# A nanobody against an exposed tryptophan on a DUF3617 protein

A tryptophan stands out from a surface of β-strands on the target, a DUF3617 family protein from Sphingomonadaceae. Around it lie arginines, threonines, glutamines and backbone groups available for hydrogen bonding.

Target sequence: MTGLIASTAFLLLVAAPAQWEPPEEVLQVRINGKGDWAVRCAFQDSRGKAVIKEARPGTDRLHLNRPASGTCTYRAAPDRPMTIRLKSALYRCSLPGPEPKTCQQTFPAGTWGQFQIQSRD

Starting nanobody: QVQLQESGGGLVQPGSSLRLSCAASGFNFDVNIMHWVRQAPGKGPEWVSSINWDSGYSNYATSVKGRFSISRDNPSKTLYLQMNSLRPEDSAVYYCAANAGSGPSNSLSAIGYRGQGTQVTVSS

The predicted pose of the binder on its target:
Amino acid sequence: MTGLIASTAFLLLVAAPAQWEPPEEVLQVRINGKGDWAVRCAFQDSRGKAVIKEARPGTDRLHLNRPASGTCTYRAAPDRPMTIRLKSALYRCSLPGPEPKTCQQTFPAGTWGQFQIQSRD
Amino acid sequence: QVQLQESGGGLVQPGSSLRLSCAASGFNFDVNIMHWVRQAPGKGPEWVSSINWDSGYSNYATSVKGRFSISRDNPSKTLYLQMNSLRPEDSAVYYCAANAGSGPSNSLSAIGYRGQGTQVTVSS
């Protein structure tokens, strides 16, 4: 059950049955979308090595243990919106967030762009 | 470090075609949005085109739509701009640019890195 989105640009009401939080050191990026959407991220581990992760329909979550940073590029399906959500005590991101430690945005159909994930340290 | 090197410019007649290339290194090209930007003498920079990492999404400035085609080859880390039906008003230095900030694909403010440019001159 995902929380209520208060953004005036997007009217997406999502309810979740119980709040689940990943372990603090696990970064999780979740995508709720339909159609042919995609998100691809380049993360740097603690040694500076690149790790590429990709989410698509059927694999709508990304998990990493303690990346140093990440750059994510997204595209919504041509005819369907998508929502990207990240909740983390250890990381901030360049997407807005409706709650503390949460980045969340719903992207209209046919849009594409990029956002950043960084350690709060 | 980020390196972007444009090539393929030249002096051509109106109606001609040119293909620009941009060799990229020093960043995660495979996940980045790439852009072409141009700047004519005495004018500010003008966004020309952008392409997503998987080539499934691209967009163009109204002034070039239907004549220019952006493409990329991720294995070779190369960005391309095919320019057809060239006009004198297309004369400019063309820059390959990588996205460094956040935001939608058509935002000039998200462009962080660019190369040194390649000159295109369309003249009879």

Every structure here is predicted, and every outcome is drawn from those predictions without measurement. Numbering runs sequentially along each chain, not by an antibody scheme. Target residues are labelled as such, and all others belong to the binder.

At the start, CDR1 lies across target Ala42 and Thr73, CDR2 meets target Arg40, Arg75 and Trp112, and CDR3 follows the target strand from Trp112 to Gln116. In each round a script applies several swaps to the working design, the best so far, which changes only when a variant outranks it.

## CDR1, CDR2 and the face of the sheet

Round 1 puts glutamine in place of Asn28 and leucine in place of Trp53, and the variant ranks far worse. In the working design, Asn28 touches target Ala42, while Trp53 covers target Ala38, Arg40 and Thr73. The variant cannot be placed reliably, so its contacts are unknown, but leucine plausibly covers less of this patch than the broad indole ring.

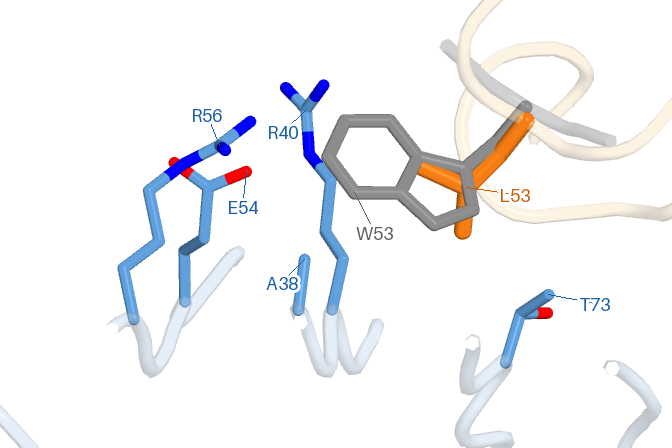
Leucine (orange) in place of Trp53 (gray), overlaid on the earlier pose, with target Ala38, Arg40 and Thr73 (blue). Each close-up shows one of several predicted models, with close polar atoms joined by dashes; a bond that most other predictions lack is treated as absent in the text.

Round 2 combines arginine in place of Ile33, tryptophan in place of both Ser58 and Ser102, and threonine in place of Asn99. It comes out far behind in the prediction. Ile33 normally rests on target Thr73, Trp112 and Gly113, Asn99 meets target Gln114, and Ser102 hydrogen-bonds to target Ser94. No dependable pose emerges; buried charge at 33 and crowding at 102 are both possible causes.

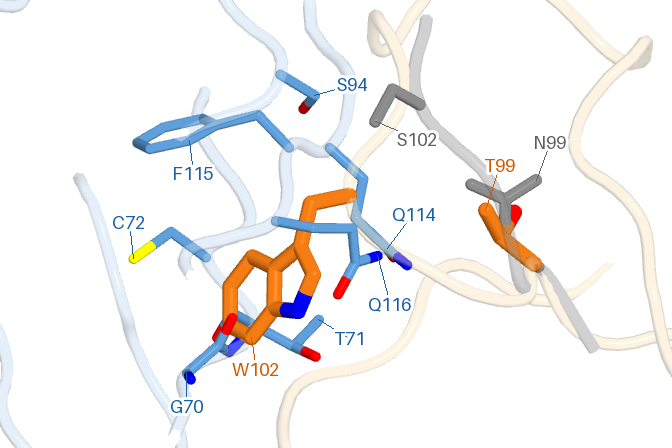
Tryptophan in place of Ser102 and threonine in place of Asn99, overlaid on the earlier pose near target Ser94, Gln114 and Gln116.

With threonine in place of Ser50 and tyrosine in place of Ser58, the round 3 variant is less likely to bind, by the model. Ser50 sits against target Trp112, and Ser58 grazes it. Larger side chains may crowd the ring, although the new arrangement is uncertain.

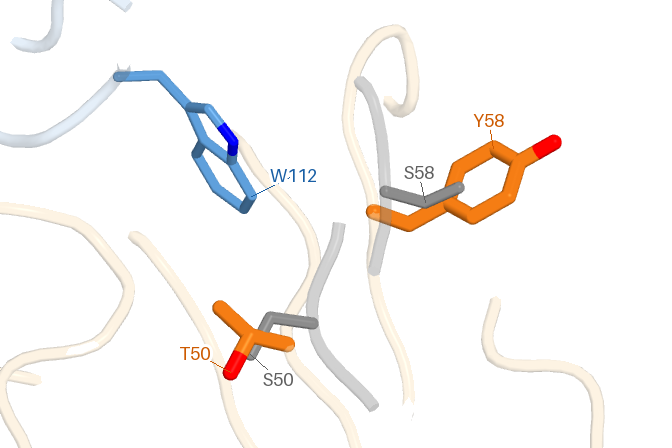
Threonine in place of Ser50 and tyrosine in place of Ser58, beside target Trp112.

Round 4 brings phenylalanine in place of Val31, leucine in place of Asn52, glycine in place of Pro104 and proline in place of Asn106. It ranks worse. Val31 fits against target Arg40, Cys41, Ala42 and Ile52, and Asn52 against target Trp112, while the other two positions contribute little contact. Phenylalanine may be too large for valine's niche, but there is no trustworthy pose to check.

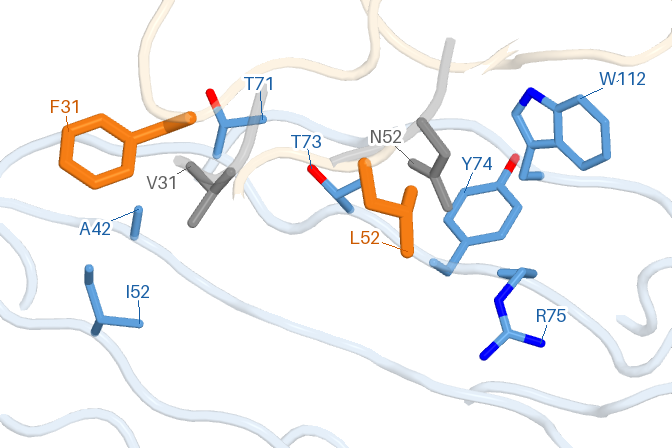
Phenylalanine in place of Val31 and leucine in place of Asn52, with target Ala42, Thr73 and Trp112.

In round 5, glutamine in place of both Asp30 and Asn32, arginine in place of Asn52 and glutamate in place of Trp53 are together predicted to destabilize the complex. Glutamate might seem a natural partner for target Arg40, yet the model finds no convincing placement. Losing the indole, or bringing a positive charge near target Arg75, could outweigh any attraction.

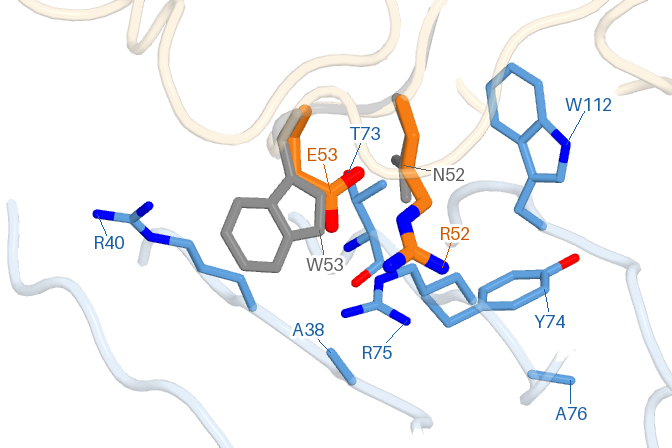
Glutamate in place of Trp53 and arginine in place of Asn52, overlaid on the earlier pose near target Arg40, Arg75 and Trp112.

## The Trp112 strand and the loops around it

Round 6 places threonine in place of Gly101 and leucine in place of Ser102, and falls behind in the prediction. The Gly101 backbone had hydrogen-bonded to target Gln116, and the Ser102 side chain to target Ser94. The new geometry is unresolved, but leucine lacks serine's hydroxyl and threonine may restrict the turn.

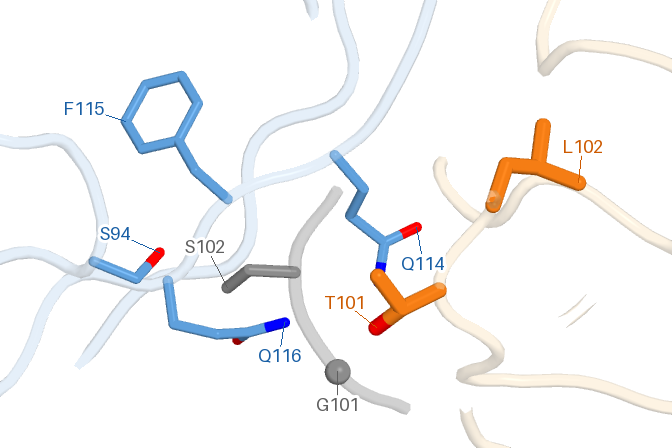
Leucine in place of Ser102 and threonine in place of Gly101, overlaid on the earlier pose near target Ser94 and Gln116.

Round 7 introduces glutamine in place of Asn99 and glycine in place of Ser105. The variant ranks better and becomes the working design. Gln99 still lies against target Gln114 and now hydrogen-bonds to it through its own backbone. Gly105 gives up serine's packing on target Trp112 but keeps the bond between their backbones, while Gly101 loses its bond to target Gln116. The new bond at 99 may outweigh these losses, though neither swap is tested alone.

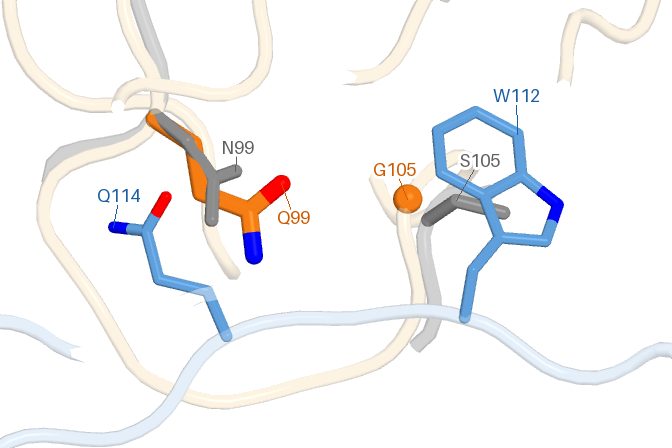
Glycine in place of Ser105 and glutamine in place of Asn99, with target Trp112 and Gln114.

Phenylalanine in place of Ser50 and methionine in place of Tyr57 leave round 8 far behind in the prediction. Tyr57 lies against target Arg75, Gly110 and Trp112 and hydrogen-bonds to the backbone of target Ala76. Methionine has neither ring nor hydroxyl, and phenylalanine may crowd target Trp112. Without a reliable pose, both explanations remain tentative.

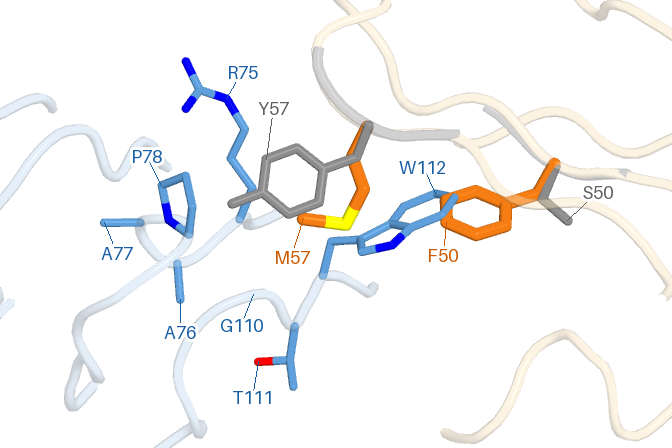
Methionine in place of Tyr57 and phenylalanine in place of Ser50, overlaid on the earlier pose near target Arg75, Ala76 and Trp112.

Round 9 has asparagine in place of Val31, glutamate in place of Gln99 and tyrosine in place of Gly101. By the model, it is far less likely to bind. Its position on the target is uncertain, but the swaps make valine's nonpolar contact polar, put a charge beside target Gln114 and remove a flexible glycine. Any of these could contribute.

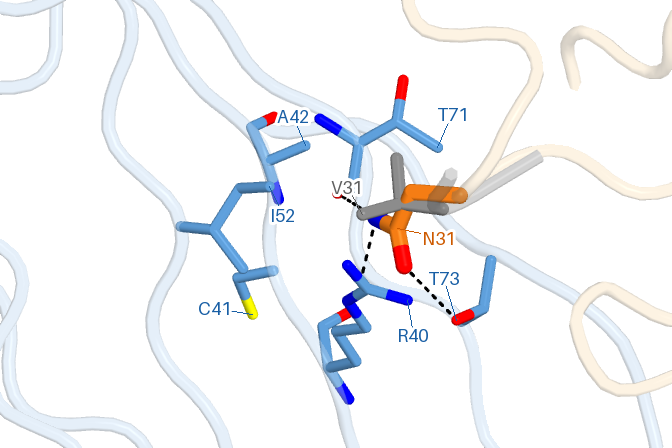
Asparagine in place of Val31, with target Arg40, Ala42, Ile52 and Thr73.

Round 10 tries arginine in place of Asp54, aspartate in place of Pro104, and tyrosine in place of both Gly101 and Gly105. It ranks far worse. Asp54 had formed a salt bridge with target Arg75, so reversing its charge probably turns attraction into repulsion. The tyrosines may also disturb CDR3, though the model settles on no clear arrangement.

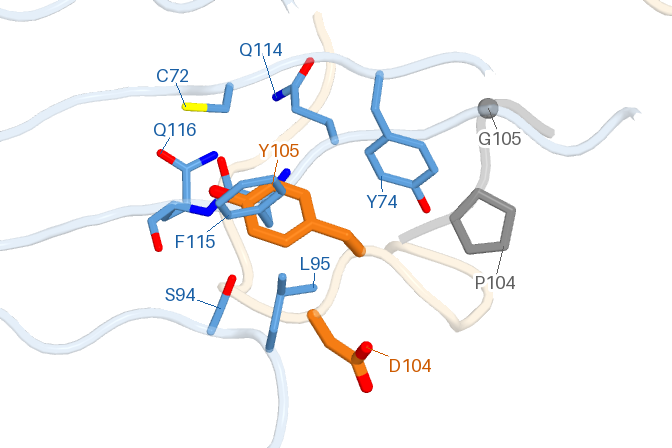
Tyrosine in place of Gly105 and aspartate in place of Pro104, overlaid on the earlier pose with target Tyr74, Ser94 and Phe115.

In round 11, tyrosine in place of Ile33 and leucine in place of Gly103 are predicted to destabilize the complex greatly. Ile33 sits against target Trp112 and Gly113, and Gly103 pairs its backbone with that of target Gln114. Both close approaches may leave little room for bulk, although the variant's own contacts cannot be assigned.

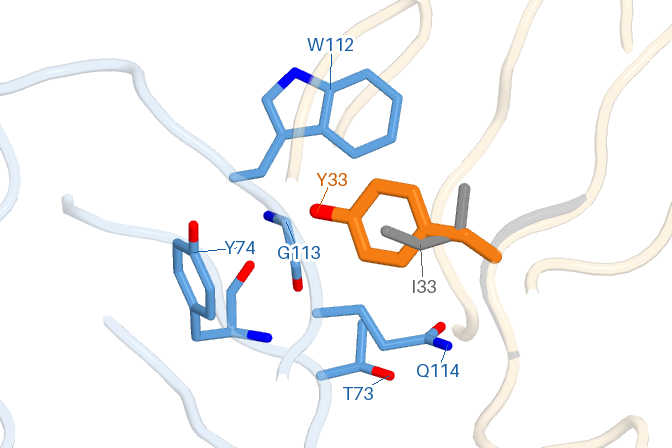
Tyrosine in place of Ile33, overlaid on the earlier pose near target Thr73, Trp112 and Gly113.

Round 12 puts glycine in place of Pro104, histidine in place of Gly105 and aspartate in place of Ser107. It comes out far ahead in the prediction, and all three swaps carry forward. His105 keeps the backbone pairing with target Trp112, adds a side-chain hydrogen bond to that residue's backbone, and packs against target Thr111 and Trp112. Gly104, like the proline, only brushes the target, and position 107 still makes no lasting contact. Histidine's polar ring offers the most visible explanation, but a change in loop flexibility could share the credit.

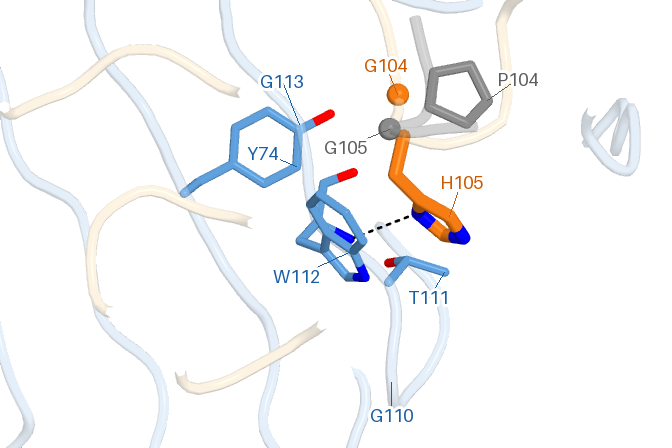
Histidine in place of Gly105 and glycine in place of Pro104, with the old binder overlaid on the new pose near target Thr111 and Trp112.

## The aliphatic contacts of CDR1

Round 13, with lysine in place of Ile33 and valine in place of Ile51, ranks far worse. Ile33 presses against target Trp112, Gly113 and Gln114, whereas Ile51 hardly reaches the target. The pose is again indeterminate, but as in round 2, a charge at 33 may be costly to bury.

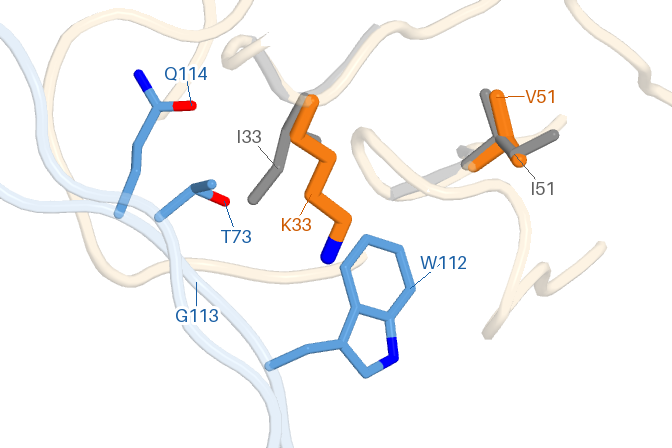
Lysine in place of Ile33 and valine in place of Ile51, overlaid on the earlier pose near target Trp112 and Gln114.

Round 14 uses alanine in place of Val31 and glycine in place of Ala100, and the model finds binding far less likely. Ala31 keeps the backbone hydrogen bond to target Thr73 and the contact with target Arg40, but loses valine's packing against target Ala42, Thr71 and Thr73. Gly100 gains a backbone bond to target Gln116, and Ile33 now reaches target Thr73. These gains apparently cannot offset the lost packing or a looser CDR3.

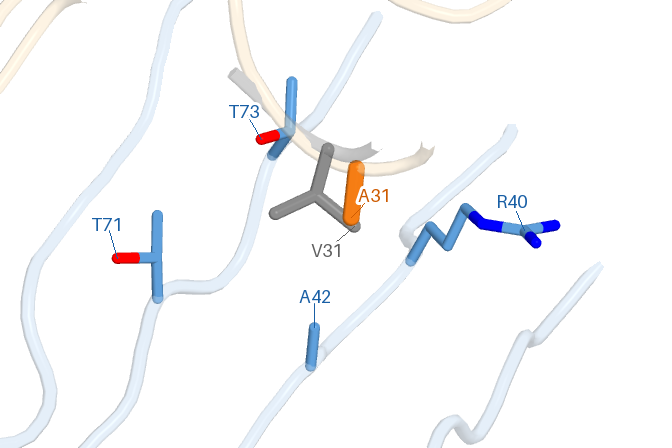
Alanine in place of Val31, with target Arg40, Ala42, Thr71 and Thr73.

Round 15 brings threonine in place of Asn28, leucine in place of Ile33, arginine in place of Gly56 and isoleucine in place of Leu108. The set is predicted to stabilize the complex and joins the working design. Thr28 and Leu33 reproduce their predecessors' contacts, and position 108 stays off the interface. Where glycine had no steady partner, the binder's Arg56 forms a salt bridge with target Asp36 and leans on target Arg75. That may explain the gain, despite the nearby positive charges of target Arg56 and Arg75, but no variant isolates it.

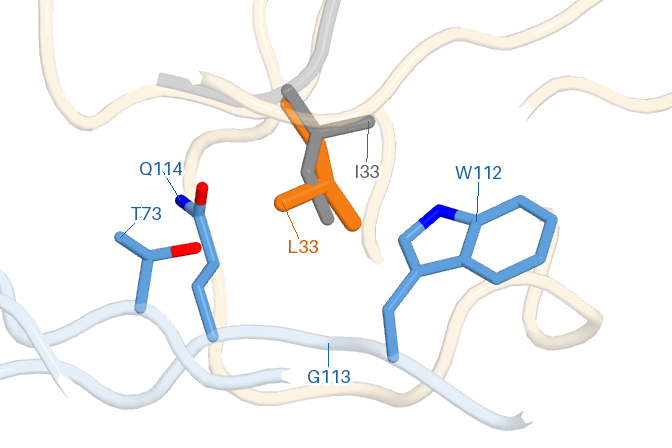
Leucine in place of Ile33, with target Thr73, Trp112, Gly113 and Gln114.

Round 16 combines phenylalanine in place of Val31, isoleucine in place of both Leu33 and Asn52, and leucine in place of Gly104. It ranks far worse. Phe31 still covers valine's patch but loses the backbone hydrogen bond to target Thr73. Ile33 and Ile52 both stay against target Trp112, and Leu104 makes only glancing contact. Elsewhere, packing disappears between Thr28 and target Ala42, Asp54 and target Arg75, and His105 and target Thr111. Such scattered losses suggest that added bulk shifts the whole binder.

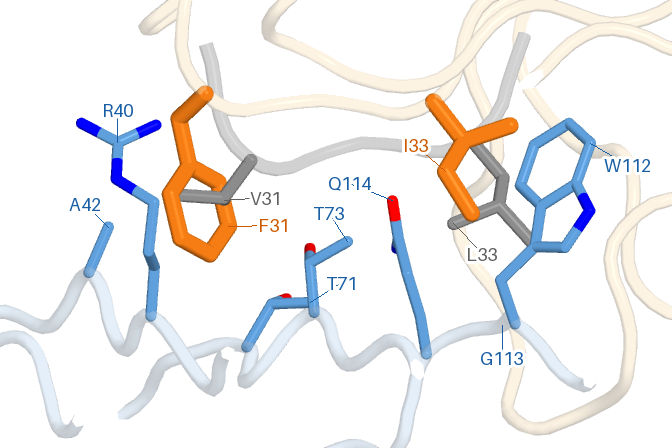
Phenylalanine in place of Val31 and isoleucine in place of Leu33, with target Arg40, Ala42, Thr73 and Trp112.

## CDR2 around target Arg75

Glutamate in place of Asn52, asparagine in place of Asp54 and alanine in place of Gly103 put round 17 far behind in the prediction. Glu52 still touches target Trp112, and Ala103 keeps its backbone pairing with target Gln114. Neutral Asn54, however, loses the salt bridge and only skims target Arg75. This is the clearest candidate cause, although the new charge at 52 and methyl group at 103 may also cost something.

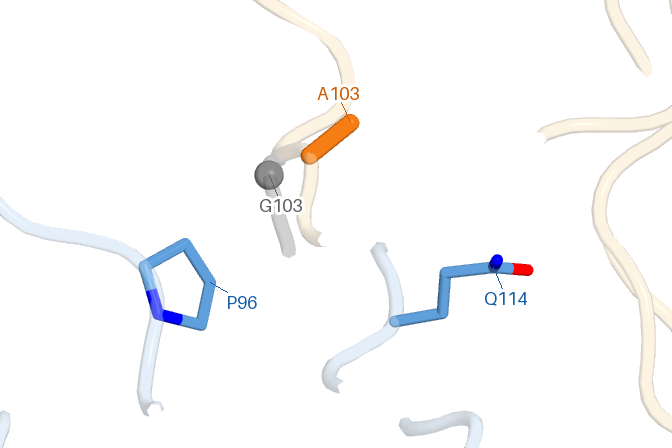
Alanine in place of Gly103, with target Pro96 and Gln114.

Round 18 has leucine in place of Arg56, glutamine in place of Tyr57 and threonine in place of Gly101, and it ranks worse. Leu56 stays against target Arg75 but cannot pair with target Asp36. Gln57 still meets target Arg75 and Trp112, while losing target Gly110 and the bond to the backbone of target Ala76. New hydrogen bonds from Asn32 to target Gln114 and from Asn52 to the backbone of target Tyr74 seem not to compensate, nor does Leu33 reaching target Thr73. Position 101 remains peripheral.

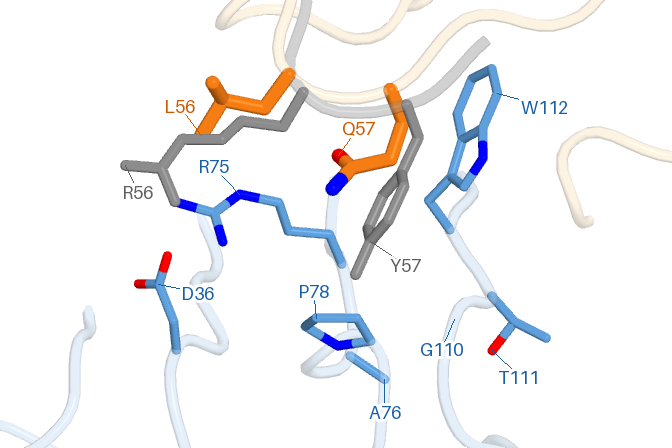
Glutamine in place of Tyr57 and leucine in place of Arg56, with target Asp36, Arg75, Ala76 and Trp112.

## The whole interface

The best design overall is that of round 15, which ranks far better than the start and has a confidently predicted interface. It carries Thr28, Leu33, Arg56, Gln99, Gly104, His105, Asp107 and Ile108.

Final nanobody: QVQLQESGGGLVQPGSSLRLSCAASGFTFDVNLMHWVRQAPGKGPEWVSSINWDSRYSNYATSVKGRFSISRDNPSKTLYLQMNSLRPEDSAVYYCAAQAGSGGHNDISAIGYRGQGTQVTVSS

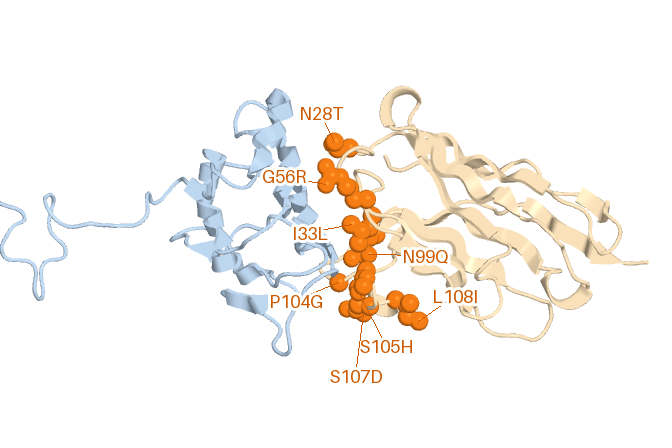
The final complex, with the target pale blue, the binder pale orange and side chains that differ from the start as orange spheres.

Because every round changes several residues, preferences at single positions are inferences. The predictions favor surrounding target Trp112 with leucine or isoleucine at 33, asparagine at 52 and 59, tyrosine at 57 and histidine at 105. They also favor a CDR3 whose backbone bonds along the target strand through Gln99, Ala100, Gly103 and His105, with small residues from 101 to 103. On the neighboring strands, they favor valine at 31, a broad aromatic ring at 53, an acid at 54 for target Arg75 and arginine at 56 for target Asp36.

The changes to avoid, by the model, are a positive charge or aromatic ring at 33, a smaller, much larger or polar residue at 31, extra bulk at 50 or from 101 to 103, and the loss of Trp53, Tyr57 or either salt bridge.